Our starting design was a 125-residue nanobody directed at peptidyl-tRNA hydrolase from Myxobolidae, or possibly one domain of that enzyme.

Target sequence: MCEKLVQYILLREDLIVSKSWTWGALIAQACHASTACIHTYYDDPYTMDYLMNLDHMTKIVLKLKDGDNLTQYENILDSRNLKYYSWIERPENIKTCLATKPYPKTMVQDIFRCLKLFN

Starting nanobody: EVQLVESGGGLVEAGGSLRLSCVASGLTIDNRFMAWFRQVPGQEREFVSHISPGGVYKYYADSVKGRFTISRDNAKNAMYLQMNELKPDDTAVYYCAAGRGPTRIGTEPSYYDFWGQGTQVTVSS

Computed backbone of the complex, before any changes:
């Protein structure tokens, strides 16, 4: 029986609402974080399994309120020894998006239960 | 020196269970497909099961599906085969095998670079 591997993408909503970023710029942040995370953890067994089935790569994109909310989740993931990549956008030098390493959904979903999908 | 060492074989009555272990040294298994093969004297090695580096993808030969369960513990550099509902036809030497990397997968022995010396499983009627 296969566990479903997912990559969680936590993306700051305030960039588009408060800081006048375009949707294209916001989407790029998620792409940056996802790509950087996969590259950073390329030799990790869950990343390897995730990449073996390219037709079924699942990503779950969730809203973060702001940069402090992003930091809150970094702290939670660190305390659980769970791996992620937080993208720092230049020239603004701010964290915009956090992507987890791929994990079985059941292993990590409890951490994110209070966050809403980015619809 | 690379070694794969199987253990847990033995004599068991039909319908019984055994758990095989494979412990690797001289290489880490966490970036490799790991597999079990078996061989009856005078025959080619037969694919039994393999497991992906993360343990998420498991594949079984039709003859053992539903009865055998492959698992791995990358922290212990080990792989396991839980064998339930054993039949006399399961009698063979069981081999642990390690693949070259995460993207070279298959059921033929040529996909596996490292092999253990085997452990005998004998199932009596």
């Amino acid at each position: 029986m296969c566990e479903k591997l997912v990559q969680y993408i936590l993306l700051r909503e305030d960039l588009i609402v408060s800081k006048s970023w375009t949707w294209g710029a916001l989407i790029a942040q998620a792409c940056h974080a996802s790509t950087a995370c996969i590259h950073t953890y390329y030799d990790d067994p869950y990343t390897m399994d995730y990449l073996m089935n390219l037709d079924h790569m699942t990503k779950i994109v969730l809203k973060l309120k702001d940069g402090d909310n992003l930091t809150q989740y970094e702290n939670i993931l660190d305390s659980r020894n769970l791996k992620y990549y937080s993208w720092i956008e230049r020239p603004e030098n701010i964290k915009t998006c956090l992507a987890t390493k791929p994990y079985p959904k059941t292993m990590v979903q409890d951490i994110f239960r209070c966050l809403k999908l980015f619809n | 020196e690379v070694q794969l060492v199987e253990s847990g074989g033995g004599l068991v009555e039909a319908g019984g269970s055994l758990r095989l272990s494979c412990v690797a040294s001289g290489l880490t298994i966490d970036n490799r497909f790991m597999a079990w093969f078996r061989q009856v004297p005078g025959q080619e090695r037969e694919f039994v099961s393999h497991i992906s580096p993360g343990g998420v993808y498991k594949y079984y030969a039709d003859s053992v599906k539903g009865r055998f369960t492959i698992s791995r513990d990358n922290a212990k550099n080990a792989m396991y085969l839980q064998m339930n509902e054993l039949k006399p036809d399961d009698t063979a030497v069981y081999y642990c095998a390690a693949g070259r990397g995460p993207t070279r997968i298959g059921t033929e022995p040529s996909y596996y670079d490292f092999w253990g010396q085997g452990t005998q499983v004998t199932v009596s009627s």

Residues are numbered sequentially along each chain, without an antibody numbering scheme. Every structure here was predicted, and every binding outcome was computed from those structures, not measured.

The nanobody sat against a helical stretch of the target, mainly through CDR2. Its S52 and the backbone of G54, G55 and V56 hydrogen-bonded to target D49. Binder P53 rested on target P45 and M48, V56 also reached target L5, and Y57 touched target C2 and D49. From CDR1, D30, N31 and F33 met target P45, M48 and M52 respectively, while P102 in CDR3 lay against target M48.

## Trial 1: P53E

The P53E variant was predicted to be a far worse binder than the starting design, which we kept. The proline had rested on target P45 and M48, whereas the glutamate variant had no reliable pose. We can infer that a flexible, charged side chain was a poor substitute for a compact ring on this nonpolar patch.

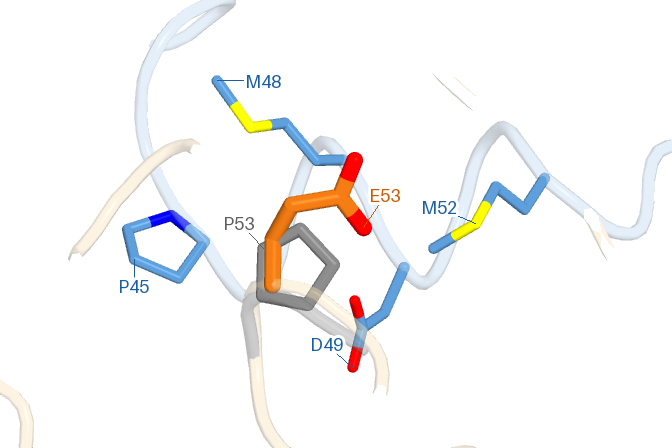
P53E is laid onto the earlier pose near target P45, M48, D49 and M52, with the old side chain gray, the new one orange and target residues blue. Dashes in these pictures mark polar contacts in a single prediction; the text goes by what most predictions agree on, which may be fewer bonds.

## Trial 2: V56F/P102D

For V56F/P102D, the computed binding call was an improvement, and this became the running best. Like the valine, F56 met target L5 and D49 and made the backbone hydrogen bond, but its larger ring also reached target E3, Y46 and P104. In CDR3, D102 only grazed target M48, and binder N31 and Y57 lost their packing against target M48 and C2, respectively. The ring's wider reach is a plausible explanation, although neither mutation was tried alone.

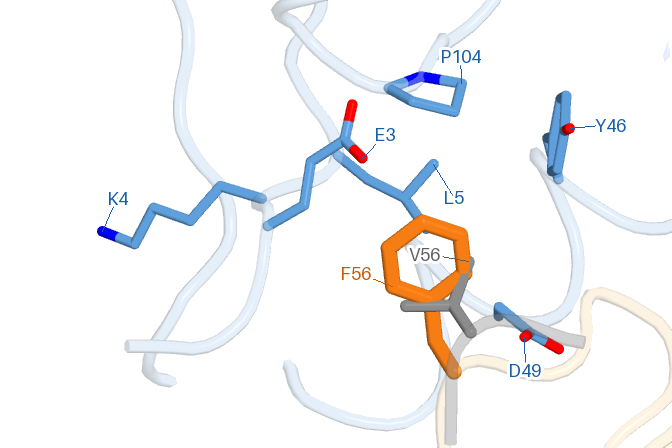
V56F is shown with target E3, K4, L5, Y46, D49 and P104.

## Trial 3: D30S

Adding D30S was expected to make binding about the same, so we kept the aspartate. Both side chains merely brushed target P45, suggesting that this CDR1 position contributed little.

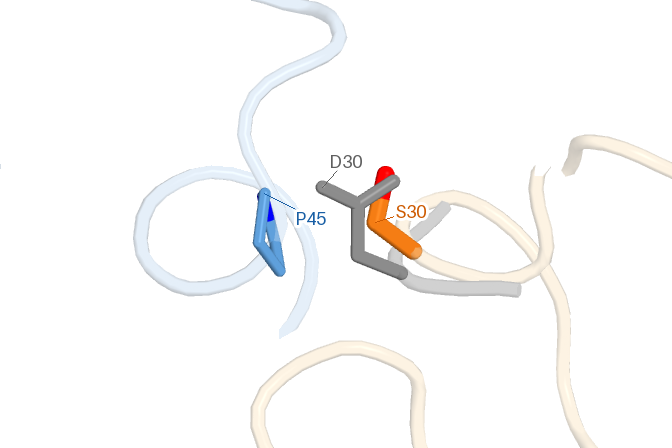
D30S is shown beside target P45.

## Trial 4: F56L/Y57P

Next came F56L/Y57P, and predicted binding worsened sharply. No dependable pose emerged, and the running best stood. The mutations removed the ring that spread over target L5, Y46 and P104, along with the tyrosine that now lay on target D49 and M52. Proline could also have distorted the neighboring backbone that held target D49, but we cannot apportion the blame.

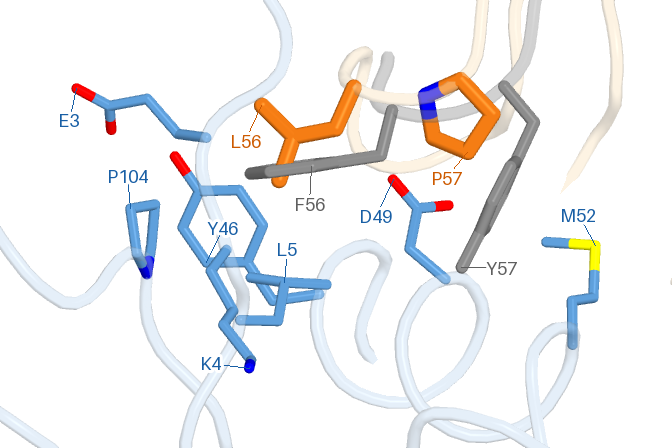
F56L/Y57P is shown with target E3, K4, L5, Y46, D49, M52 and P104.

## Trial 5: P53L/G54S

In the P53L/G54S variant, the modelled interaction was greatly weakened, and we set it aside. Binder P53 had covered target P45 and M48, and G54 had hydrogen-bonded to target D49, but the variant could not be placed with confidence. Leucine is nonpolar too, so perhaps proline's shape and rigidity mattered, though the serine may have contributed.

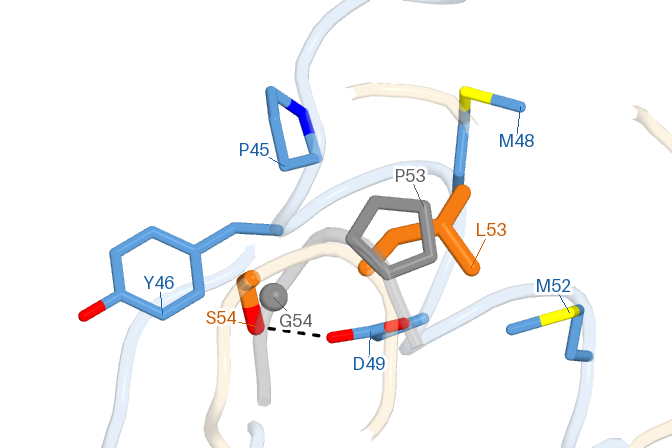
P53L/G54S is shown with target P45, Y46, M48, D49 and M52.

## Trial 6: P53Y/F56R

The P53Y/F56R variant was predicted to bind far worse than the running best and was dropped. Without a trustworthy pose, we can only reason from the old contacts. Tyrosine may have been too bulky for the proline's seat on target P45 and M48. Arginine, despite acidic target E3 and D49 nearby, may have been a poor replacement for a ring against target L5 and Y46.

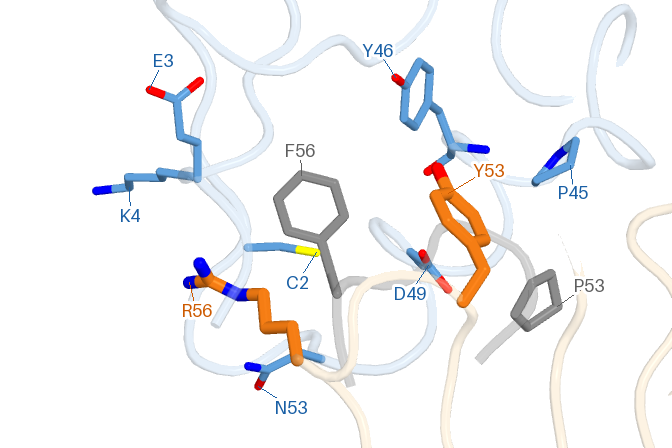
P53Y/F56R is shown with target C2, E3, K4, P45, Y46, D49 and N53.

## Trial 7: F56W/Y59H

With F56W/Y59H, the computed call was much weaker binding, and we kept neither mutation. Again the pose was uncertain. Tryptophan might have overfilled the phenylalanine's space by target L5, Y46 and P104. Binder Y59 had no consistent target contact, but changing it could have affected CDR2 indirectly.

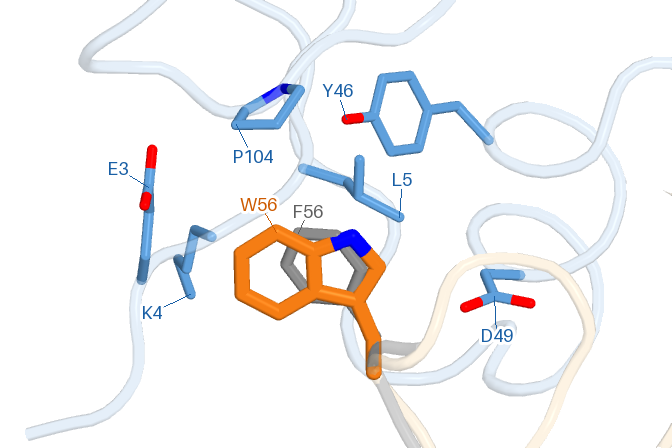
F56W is laid onto the earlier pose among target E3, K4, L5, Y46, D49 and P104.

## Trial 8: P53G/G101W

Adding P53G/G101W was expected to make binding far weaker, so the running best stayed. This variant also lacked a convincing pose. Glycine removed the ring that covered target P45 and M48 and probably loosened CDR2. Meanwhile, tryptophan added bulk in CDR3, where G101 had only skimmed target M48. Either could have been costly.

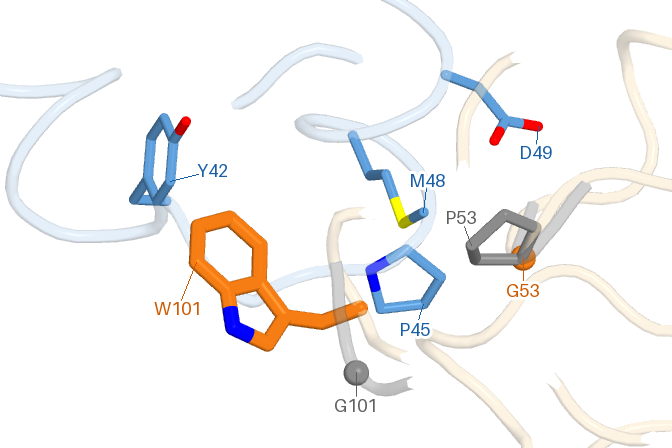
P53G/G101W is shown with target Y42, P45, M48 and D49.

## Trial 9: G54A/G101R

When we came to G54A/G101R, predicted binding improved, and both mutations were carried forward. Binder A54 kept the glycine's backbone hydrogen bond to target D49 and added packing against target P45, Y46 and D49, as though its methyl group filled a small gap. R101 only brushed target D43 and M48. It may have offered some attraction to this acidic surface, and the pair does not tell us which mutation mattered more.

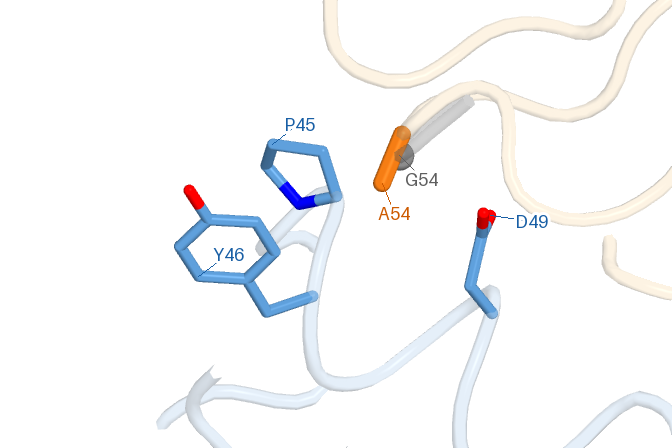
G54A is shown with target P45, Y46 and D49.

## Trial 10: D30S

With D30S on this new background, the modelled interaction was essentially preserved, and the running best stayed. The aspartate now rested against target P45, while serine scarcely reached it. That contact apparently counted for little.

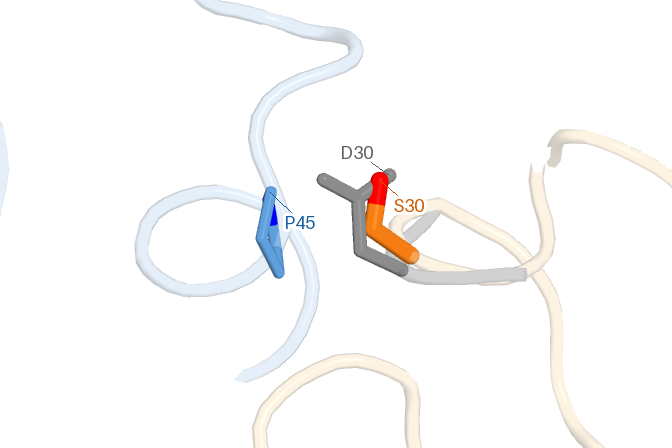
D30S is shown next to target P45.

## Trial 11: N31F/Y57G

The N31F/Y57G variant was a far worse predicted binder than the running best, and we discarded it. It had no reliable pose. Binder N31 had only grazed target D43 and M48, whereas Y57 had lain across target D49, M52 and N53. Losing that whole side chain seems the likelier cause, although a bulky phenylalanine in CDR1 could also have interfered.

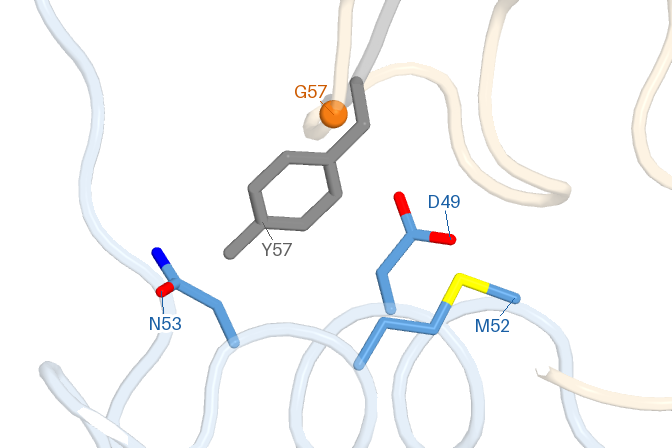
Y57G is shown with target D49, M52 and N53.

## Trial 12: N31L

For N31L, the computed binding call was about unchanged, so the asparagine stayed. Leucine turned a glancing contact into packing against target D43, D44, P45 and M48, but binder T103 lost its contact with target M48. Gain and loss may have cancelled, and a nonpolar side chain probably earns little beside aspartates.

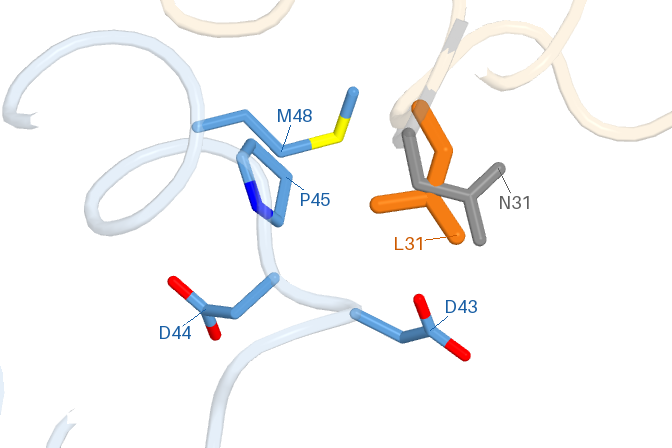
N31L is shown with target D43, D44, P45 and M48.

## Trial 13: Y57L

Adding Y57L was expected to make binding weaker, and we retained the tyrosine. Leucine still met target M52 and N53 but no longer reached D49, and binder T103 again came away from target M48. This lone mutation suggests that the broad aromatic ring covered the helix better than a shorter, branched chain.

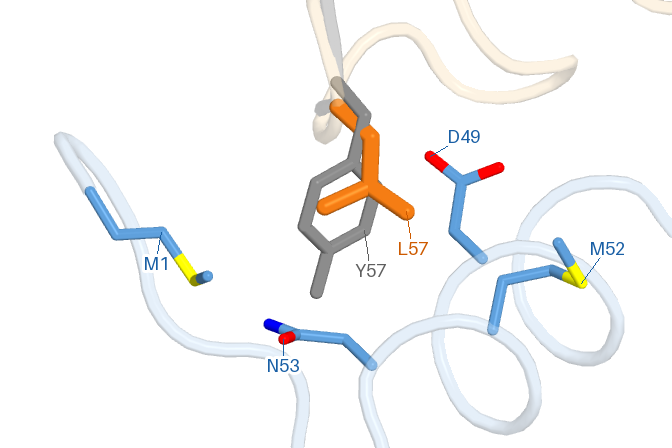
Y57L is shown with target M1, D49, M52 and N53.

## Trial 14: T103I

With T103I in CDR3, predicted binding improved, giving a new running best. Threonine had touched target M48, and isoleucine extended that contact to target L51 and M52. Exchanging a hydroxyl for more hydrocarbon plausibly suited this hydrophobic face of the helix, and here the credit belongs to a single mutation.

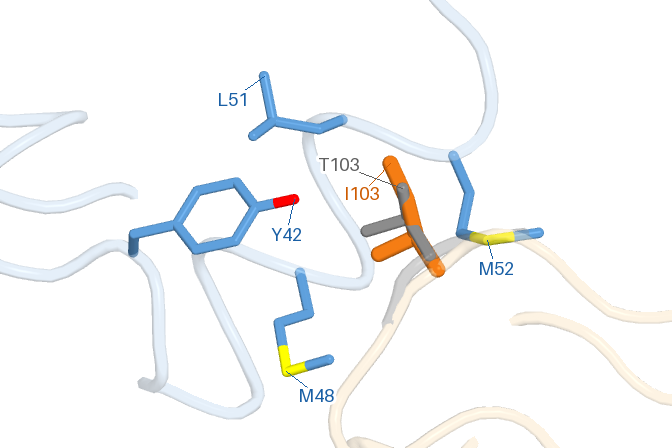
T103I is shown with target Y42, M48, L51 and M52.

## Trial 15: G55S/Y57R

In the G55S/Y57R variant, the modelled interaction was greatly weakened, and we kept neither mutation. Binder S55 maintained the backbone hydrogen bond to target D49. R57 touched target M52 but gave up the tyrosine's packing on D49 and N53, with no salt bridge in return. That fits a preference for the ring, though serine may also have strained a turn that suited glycine.

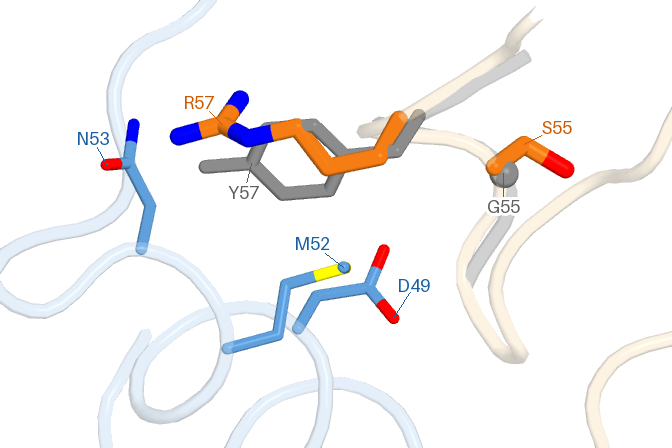
G55S/Y57R is shown with target D49, M52 and N53.

## What the predictions favor

The best design overall came from trial 14 and carried G54A/V56F/G101R/P102D/T103I. It was predicted to bind far better than the start, with moderate confidence in its interface.

Final nanobody: EVQLVESGGGLVEAGGSLRLSCVASGLTIDNRFMAWFRQVPGQEREFVSHISPAGFYKYYADSVKGRFTISRDNAKNAMYLQMNELKPDDTAVYYCAAGRRDIRIGTEPSYYDFWGQGTQVTVSS

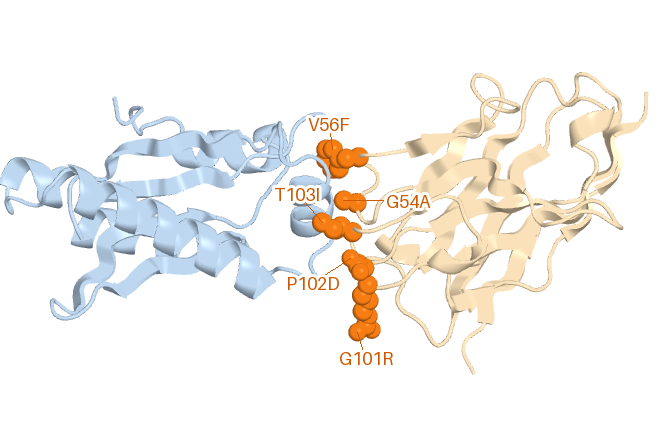
The whole final complex shows the target in pale blue, the binder in pale orange and the side chains that differ from the start as orange spheres.

So what does this target want? The predictions favor a CDR2 that holds target D49 through S52 and the backbone of residues 54 to 56. Around that anchor, they favor proline at binder 53 against target P45 and M48, a small alanine at 54, and glycine retained at 55. They also favor phenylalanine at 56 against target L5 and Y46, and tyrosine at 57 across target D49, M52 and N53. On the hydrophobic face formed by target M48, L51 and M52, they favor isoleucine at binder 103, with the unchanged F33 also meeting M52.

Binder positions 30 and 31 offered no predicted gain, and the contributions of R101 and D102 remain unresolved. The predictions argue against replacing binder P53 or Y57, and against exchanging F56 for leucine, arginine or tryptophan, bearing in mind that most of this evidence came from paired mutations.